Antibody Fv designs against UPF0235 protein COU51_00825

A lone helical leucine stands out among the strands and short loop that form this binding site on UPF0235 protein COU51_00825. All structures and binding outcomes here were predicted by computation, and none was measured.

Target sequence: MLINIKVIPNAKREQIKKTESGLRVYVNTPPEGGRANKAVIKLLSKELDVPKSKIEIISGEKSREKIIKINR

Starting Fv: VH: EVQLVQSGGGLVKPGGSLRLSCAASGITFSGYAMSWVRQAPGKGLEWVSVIGDEGNTRYADSVKGRFTISRDNSKNTLYLQMNSLRAEDTAVYYCARSNNLWSLWGGFEYWGQGTLVTVSS VL: DIQMTQSPSSLSASVGDRVTITCRASQSVGANLNWYQQKPGKAPKLLIYAAKYLESGVPSRFSGSGSETEFTLTISSLHPDDFATYYCQQTLYNTPTTFGQGTKVEIK

Modelled complex:
């Protein structure tokens, strides 16, 4: 299954909110670099109760707008 | 086996009404948006309406105010109430389930078999 | 709304041919692009999602490529089962979904 997300960087608190467009994912890291993507996968793993290894960023690896695939 | 089974089509005069139904087996609607897509004879695909899991709706401009989409998750059933029908509404109507969780917009992984609606004097 | 334009509108091909169909969006849709196959009297079938990923059960001779505004569906070696009409669809997260006008692939 797929999930569309928008990453909100530099947030004071890390959190996930549902929207009509998928999920808005707040991370406290800057938008650049792999740290934001790692934080996104960690938050999704916790929210969905799914191992990080089942979560794949299939589009938008360097973008705030990402497509996530959940395997199994 | 996954199935979306449609019913409710037919021949109706302009200004008339029809209600389409789409019942699922082998899949759940929960968490997914459901859409109606139509195809006029010999023409391409046209999105008509979407309803999200939480009941939020959107409509194509051509049907806004005349069509009402609804869902009953307890029956795994999607509906389209079509009022004030016009000749240009003549089409095969498909129900479809998105592959995208929680978004109104996604690719259509599952489709019903299609229901013909003919609007003619 | 985002207009999707397919090219060509139709083509004739033989079994074994390589077939390429293009889809152009009037605005960037990122990778939010899907491809469908439709046979007469049948519902569309999802082939490709997120521009380049094969839906489960779709033969590997189908592939998708592109991003933003330009996308391509390729059939590496046409089979008898592949004579059909193909549609692209954009699913950008904040605008109503729209389809291309279709490309009919016919037997030569």
């Amino acid at each position: 299954m797929l999930i569309n997300i928008k990453v909100i960087p530099n947030a004071k608190r890390e959190q996930i909110k549902k929207t009509e467009s998928g999920l808005r994912v707040y991370v406290n890291t800057p938008p650049e670099g792999g740290r934001a993507n790692k934080a996104v996968i960690k938050l999704l793993s916790k929210e969905l109760d799914v191992p990080k290894s089942k979560i794949e960023i299939i589009s938008g690896e360097k973008s705030r707008e990402k497509i996530i695939k959940i395997n199994r | 086996e996954v199935q979306l089974v449609q019913s409710g089509g037919g021949l109706v005069k302009p200004g008339g009404s029809l209600r389409l139904s789409c019942a699922a087996s082998g899949i759940t609607f929960s968490g997914y948006a459901m859409s109606w897509v139509r195809q006029a004879p010999g023409k391409g695909l046209e999105w008509v309406s979407v309803i999200g899991d939480e009941g939020n709706t959107r409509y194509a401009d051509s049907v806004k105010g005349r069509f009402t989409i609804s869902r009953d998750n307890s029956k795994n059933t999607l509906y389209l109430q079509m009022n004030s029908l016009r000749a240009e509404d003549t089409a095969v109507y498909y129900c479809a389930r998105s592959n995208n969780l929680w978004s109104l917009w996604g690719g259509f992984e599952y489709w019903g078999q299609g229901t013909l609606v003919t609007v003619s004097s | 709304d985002i207009q999707m334009t397919q090219s060509p509108s139709s083509l004739s091909a033989s079994v074994g041919d390589r077939v390429t169909i293009t889809c152009r969006a009037s605005q960037s849709v990122g990778a939010n692009l899907n491809w469908y196959q439709q046979k007469p009297g049948k519902a569309p079938k999802l082939l490709i999602y997120a521009a380049k990923y094969l839906e489960s059960g779709v033969p590997s001779r189908f592939s998708g490529s592109g991003s933003e505004t330009e996308f391509t569906l390729t059939i590496s070696s046409l089979h008898p089962d592949d004579f059909a009409t193909y549609y692209c669809q954009q699913t950008l997260y904040n605008t109503p979904t729209t389809f291309g006008q279709g490309t009919k692939v016919e037997i030569k």

HC and LC mark the binder's heavy and light chains, with residues numbered sequentially along each.

Trial 1. HC R58S/LC Y53I replaced an arginine salt-bridged to target E20 and a tyrosine that lay against target I58 and hydrogen-bonded to its backbone. The result was a predicted loss. The serine made no lasting contact, the isoleucine only grazed target I58 and K69, and HC N56 and L104 also gave up contacts with E20. A weaker hold on that glutamate may have contributed.

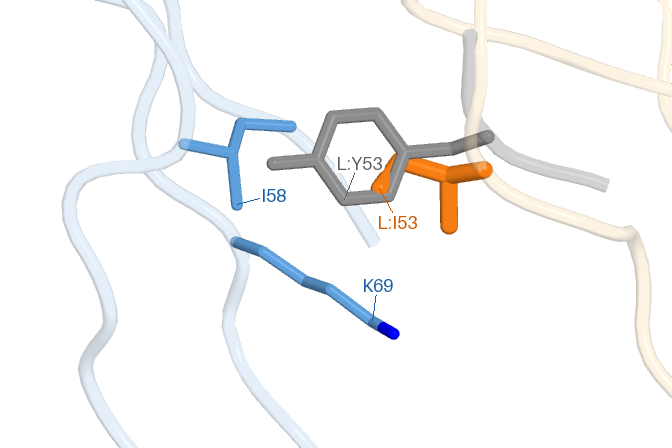
LC Y53I beside target I58 and K69, with the old side chain gray, the new one orange and target residues blue. In every panel, a dashed line is a polar contact in that particular model; the text counts only contacts that most of the models share.

Trial 2. In HC N99F/LC Y49Q, both original residues rested against target L2; the asparagine also paired with its backbone, and the tyrosine hydrogen-bonded to target K69. A predicted loss followed. Both replacements still touched L2, but those hydrogen bonds disappeared and HC N100 loosened. Side-chain contact with L2 was apparently not enough.

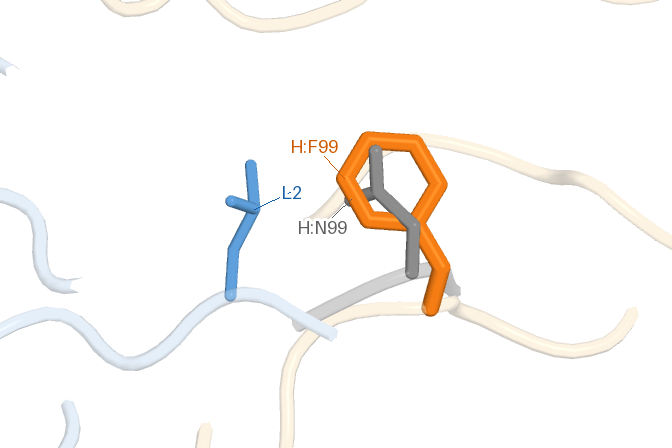
HC N99F with target L2.

Trial 3. HC N56G/LC Y53L removed an asparagine hydrogen-bonded to target E20 and the tyrosine bonded to target I58. Predicted binding was essentially unchanged, and the starting design stayed. Glycine hardly reached E20, while leucine kept nonpolar contact with I58. Both hydrogen bonds seemed dispensable, and leucine may have covered I58 better than the β-branched isoleucine had.

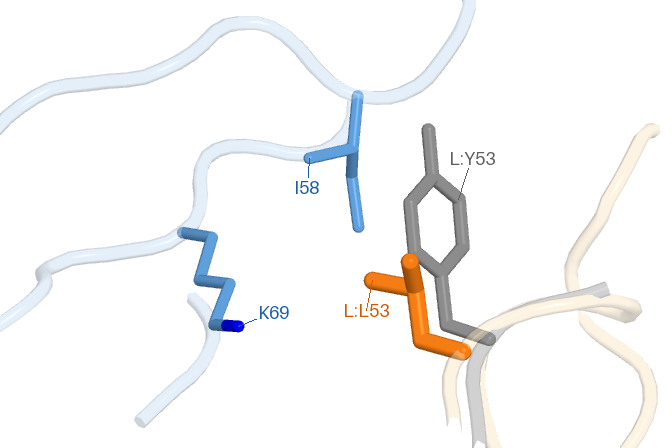
LC Y53L with target I58 and K69.

Trial 4. HC L101P/HC L104D/LC Y49R changed the leucines paired with the backbones of target L2 and E20, respectively, plus the tyrosine touching target L2 and K69. This brought a large predicted loss. No reliable complex emerged, but each mutation had a plausible cost: proline lacks a backbone NH, aspartate could repel E20, and arginine could repel K69.

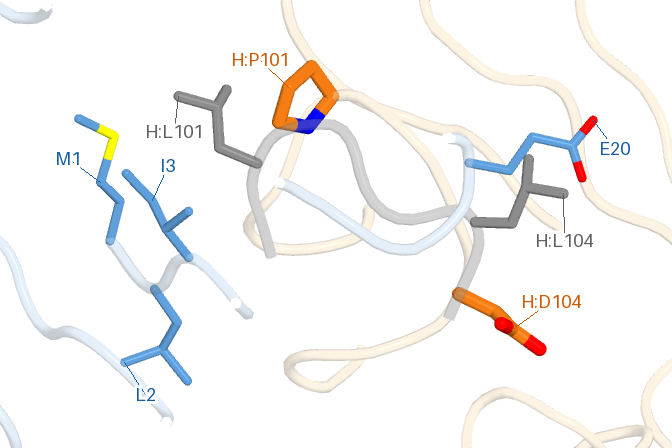
HC L101P/L104D overlaid on the earlier pose, with target M1, L2, I3 and E20.

Trial 5. LC Y49D/Y93R replaced the tyrosine at target L2 and K69 and another that lay against target S21 and E65, hydrogen-bonding to both. The predicted loss was large, and the binder could not be placed with confidence. Although the new charges looked complementary to K69 and E65, they probably could not substitute for the rings' broad contact surfaces.

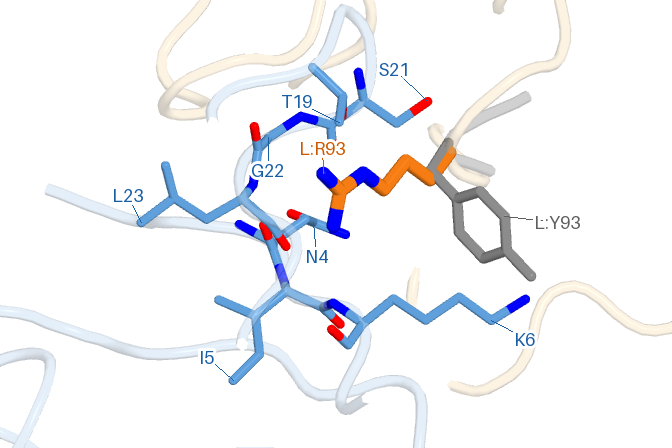
LC Y93R overlaid on the earlier pose, with target residues including N4, S21 and G22.

Trial 6. HC N100D/HC W102Y/LC Y93F altered an asparagine that touched target L2 and hydrogen-bonded to target N4, a tryptophan nestled among target I3, K18, L23 and L48, and the tyrosine at target S21 and E65. Together they gave a predicted loss. Aspartate kept the N4 bonds but left L2, while the new tyrosine traded L48 for target G22. Phenylalanine, lacking a hydroxyl, lost the E65 bond, and LC N32 lost its bond to N4. A charge beside nonpolar L2 may have been costly.

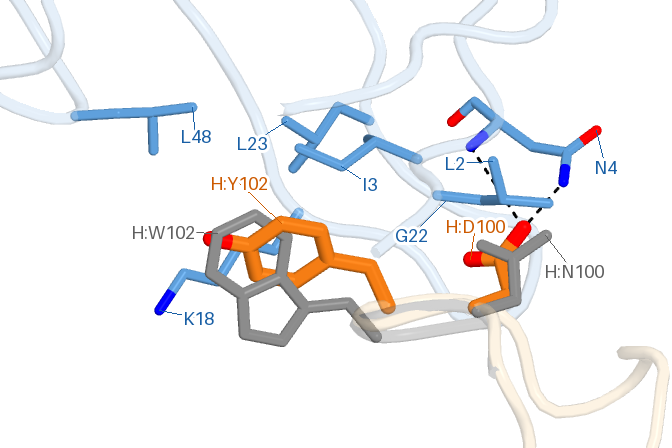
HC W102Y/N100D with target L2, I3, N4, K18, G22, L23 and L48.

Trial 7. HC N100T/W102Y changed the same asparagine at target L2 and N4 and the same tryptophan in the I3/K18/L23/L48 pocket. With a predicted gain, this became the best design so far. Threonine kept contact with L2, and tyrosine again met I3, K18, G22 and L23. Neither HC T100 nor LC N32 bonded to N4, suggesting those bonds were optional. Since trial 6 shared W102Y, the difference lay in aspartate versus threonine, LC Y93F, or both.

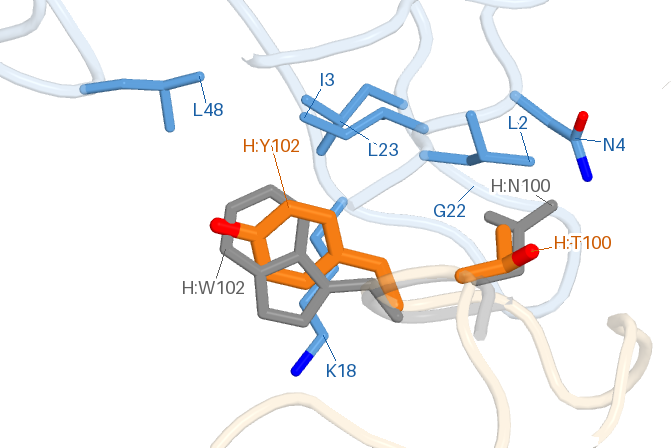
HC W102Y/N100T with target L2, I3, N4, K18, G22, L23 and L48.

Trial 8. LC A31N/Y49E replaced an alanine that brushed target S59 and I67 and the tyrosine at target L2 and K69. A large predicted loss resulted, leaving no dependable structure. As in trials 4 and 5, a charged residue at LC 49 may have suited L2 poorly, though the larger asparagine could also have crowded the interface.

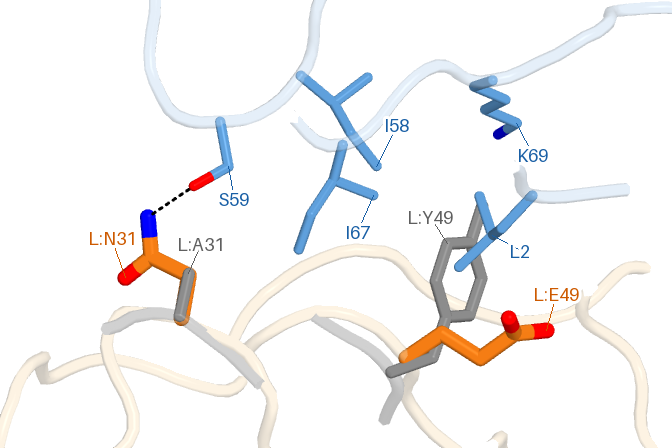
LC Y49E/A31N overlaid on the earlier pose, with target L2, I58, S59, I67 and K69.

Trial 9. HC N99V/S103E/L104Y changed the backbone partners of target L2 and E20 and, between them, a serine skimming target N4 and E20–G22. The outcome was a large predicted loss. Without a trustworthy pose the cause stayed uncertain, but glutamate could have repelled E20, and the added bulk may not have fitted against the loop.

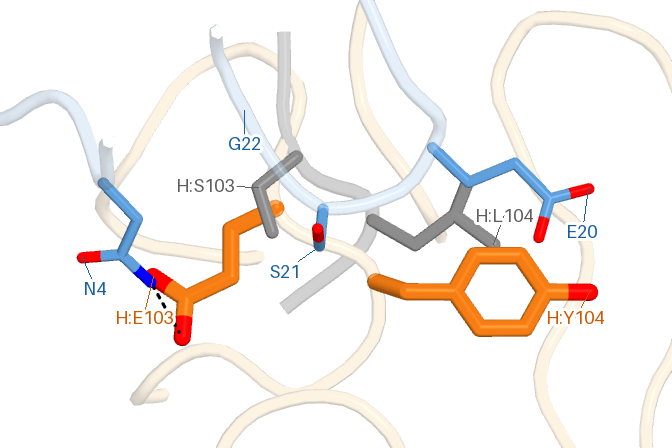
HC S103E/L104Y overlaid on the earlier pose, with target N4, E20, S21 and G22.

Trial 10. HC E54G/HC N99M/LC Y93P replaced a glutamate salt-bridged to target K18, the asparagine paired with target L2, and the tyrosine at target S21 and E65. The combination produced a predicted gain and was carried forward. Glycine left the interface, methionine kept both backbone pairing and side-chain contact with L2, and proline settled against target N4 and S21. HC Y102 gained a backbone bond to target G22, LC N32 regained N4, and LC Y49 reached target I58, while bonds to target E20 lapsed. Closer fit may have outweighed the lost polar contacts, though no mutation was isolated.

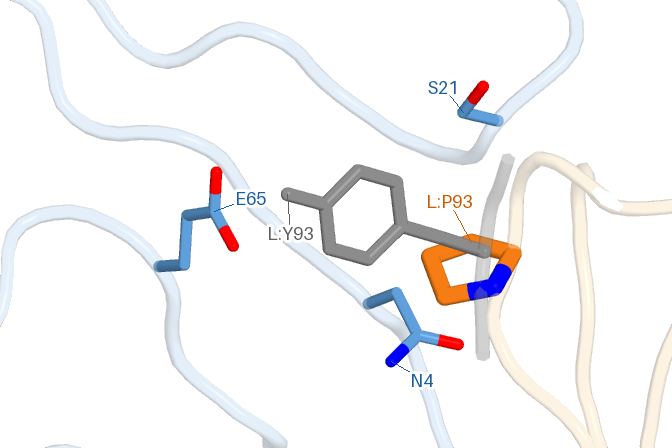
LC Y93P with target N4, S21 and E65.

Trial 11. LC P93G/N94G removed the proline against target N4 and S21 and an asparagine that scarcely met S21. This registered as a predicted loss. Both glycines only brushed S21, and LC Y49 lost its packing against target I58 and K69, although HC L104 recovered target E20. Less contact surface and a more flexible loop were likely reasons.

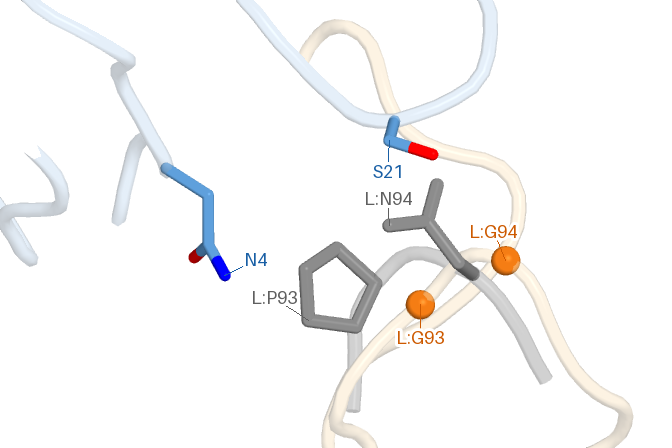
LC P93G/N94G with target N4 and S21.

Trial 12. LC Y53T/P93I exchanged the tyrosine bonded to target I58 and the proline at target N4 and S21. The pair led to a large predicted loss. Isoleucine kept the proline's partners, but threonine hardly reached I58, LC N32 lost its N4 bond, and LC Y49 no longer packed against target K69. Poor coverage of I58, as in trial 1, and loss of proline's rigidity could both have mattered.

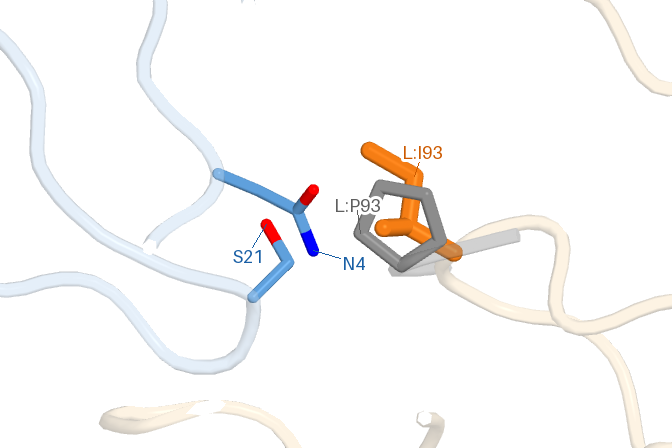
LC P93I with target N4 and S21.

Trial 13. LC P93N/N94R again changed the proline at target N4 and S21 and its neighbor near S21. It came out as a predicted loss. Asparagine made a backbone bond to S21 and arginine formed a salt bridge with target E65, but the bonds from HC Y102 to target G22 and LC N32 to N4 vanished. The new polar contacts apparently did not make up for the arrangement seen with proline.

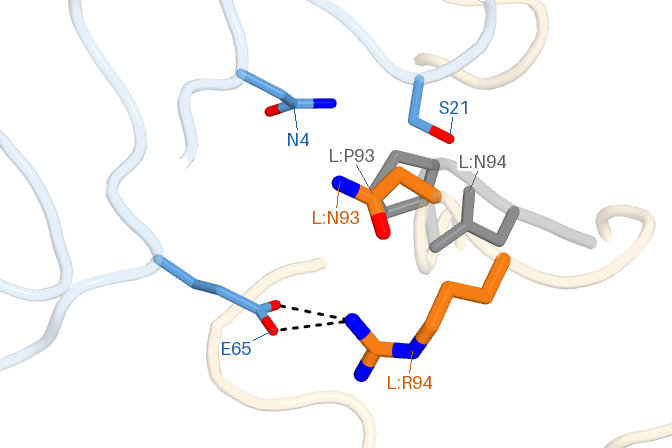
LC P93N/N94R with target N4, S21 and E65.

Trial 14. HC M99G/HC Y102W/LC P93V replaced the methionine at target L2, the pocket tyrosine, which by then also reached target L48, and the proline at target N4 and S21. The design suffered a large predicted loss. Glycine kept only the backbone bond to L2, tryptophan retained most pocket contacts, and valine kept the proline's partners. LC N32 and Y49 again loosened from N4 and target K69. Uncovering L2 and freeing both binder loops were plausible costs.

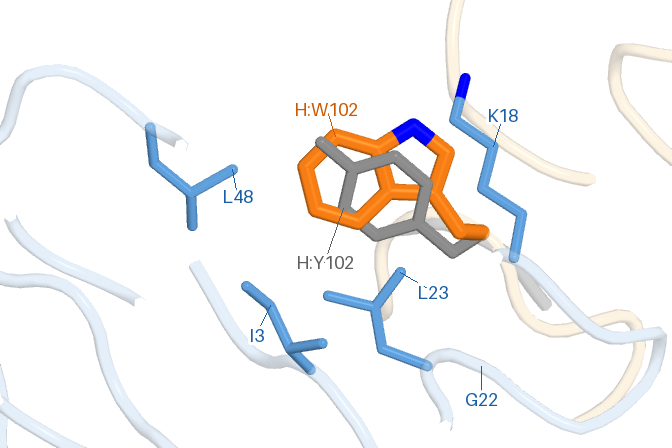
HC Y102W with target I3, K18, G22, L23 and L48.

Trial 15. HC Y32M/W105Y changed a tyrosine that grazed target M1 and a tryptophan with no persistent target contact. A predicted gain made this the best design so far. The new methionine lay against M1, and HC L101 added contact with target I3. A flexible nonpolar chain probably suited M1, although HC Y105, still without steady contact, may have helped indirectly.

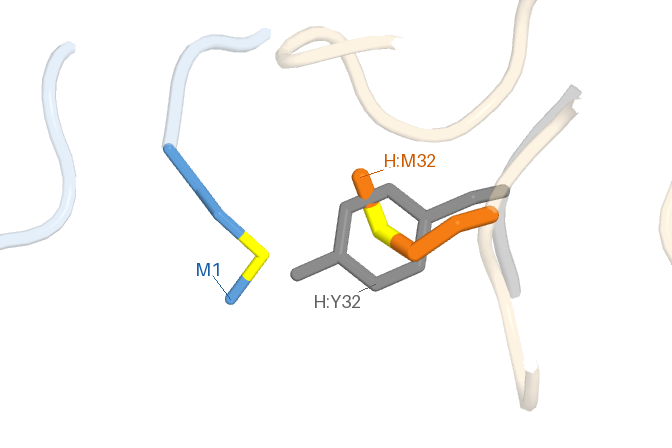
HC Y32M with target M1.

Trial 16. HC Y102K/LC N32G replaced the tyrosine among target I3, K18, G22, L23 and L48 and the asparagine bonded to target N4. There was a large predicted loss, with no credible bound arrangement. Lysine would put a positive charge in a mostly nonpolar pocket beside K18, a likelier cause than losing the N4 bond, which the trial 7 design had managed without.

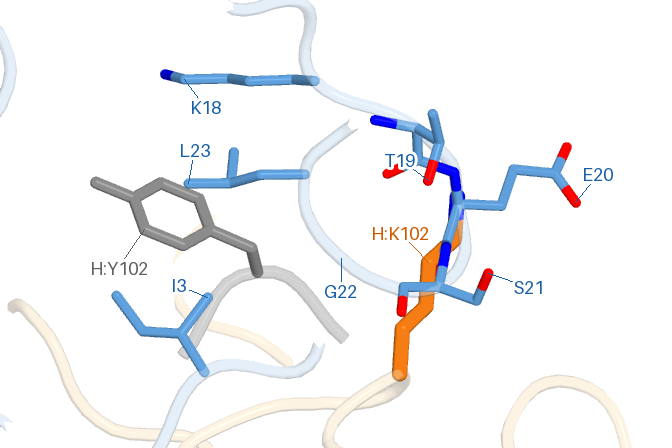
HC Y102K overlaid on the earlier pose, with target residues including I3, K18, G22 and L23.

The best design overall came from trial 15 and carried HC Y32M/E54G/N99M/N100T/W102Y/W105Y with LC Y93P. It showed a large predicted gain over the start and a confidently modelled interface.

Final Fv: VH: EVQLVQSGGGLVKPGGSLRLSCAASGITFSGMAMSWVRQAPGKGLEWVSVIGDGGNTRYADSVKGRFTISRDNSKNTLYLQMNSLRAEDTAVYYCARSMTLYSLYGGFEYWGQGTLVTVSS VL: DIQMTQSPSSLSASVGDRVTITCRASQSVGANLNWYQQKPGKAPKLLIYAAKYLESGVPSRFSGSGSETEFTLTISSLHPDDFATYYCQQTLPNTPTTFGQGTKVEIK

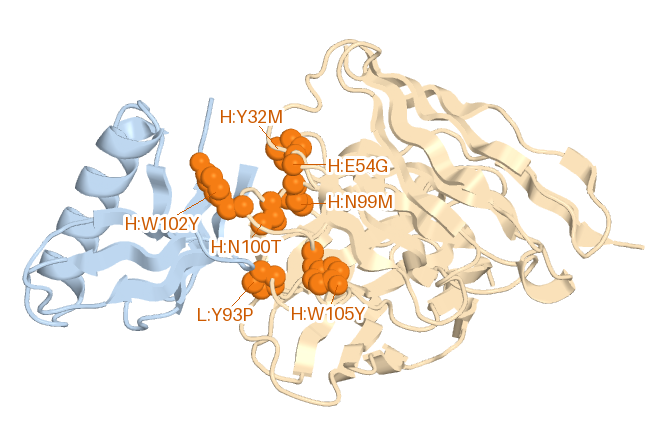
The final complex, with the target pale blue, the binder pale orange and side chains that differ from the start as orange spheres.

Most of these preferences were inferred from combined mutations. The predictions favored nonpolar cover for target M1, L2 and I3 from methionines at HC 32 and 99 and leucine at HC 101, with HC 99 and 101 also pairing with the L2 backbone. They favored an aromatic ring at HC 102, tyrosine in the best design, for the target I3/K18/L23/L48 pocket. Near target S21 and N4, they favored a small serine at HC 103, proline at LC 93 and asparagine at LC 32. Target L2, I58 and K69 were best served by tyrosine at LC 49, alongside tyrosine or leucine at LC 53 for I58.

The predictions disfavored designs with charges at LC 49 or HC 102–104, short β-branched residues at LC 53, glycine at HC 99, proline at HC 101, or any tested replacement of LC P93. Overall, close nonpolar fit and backbone pairing appeared to matter more than salt bridges at the edge of the site.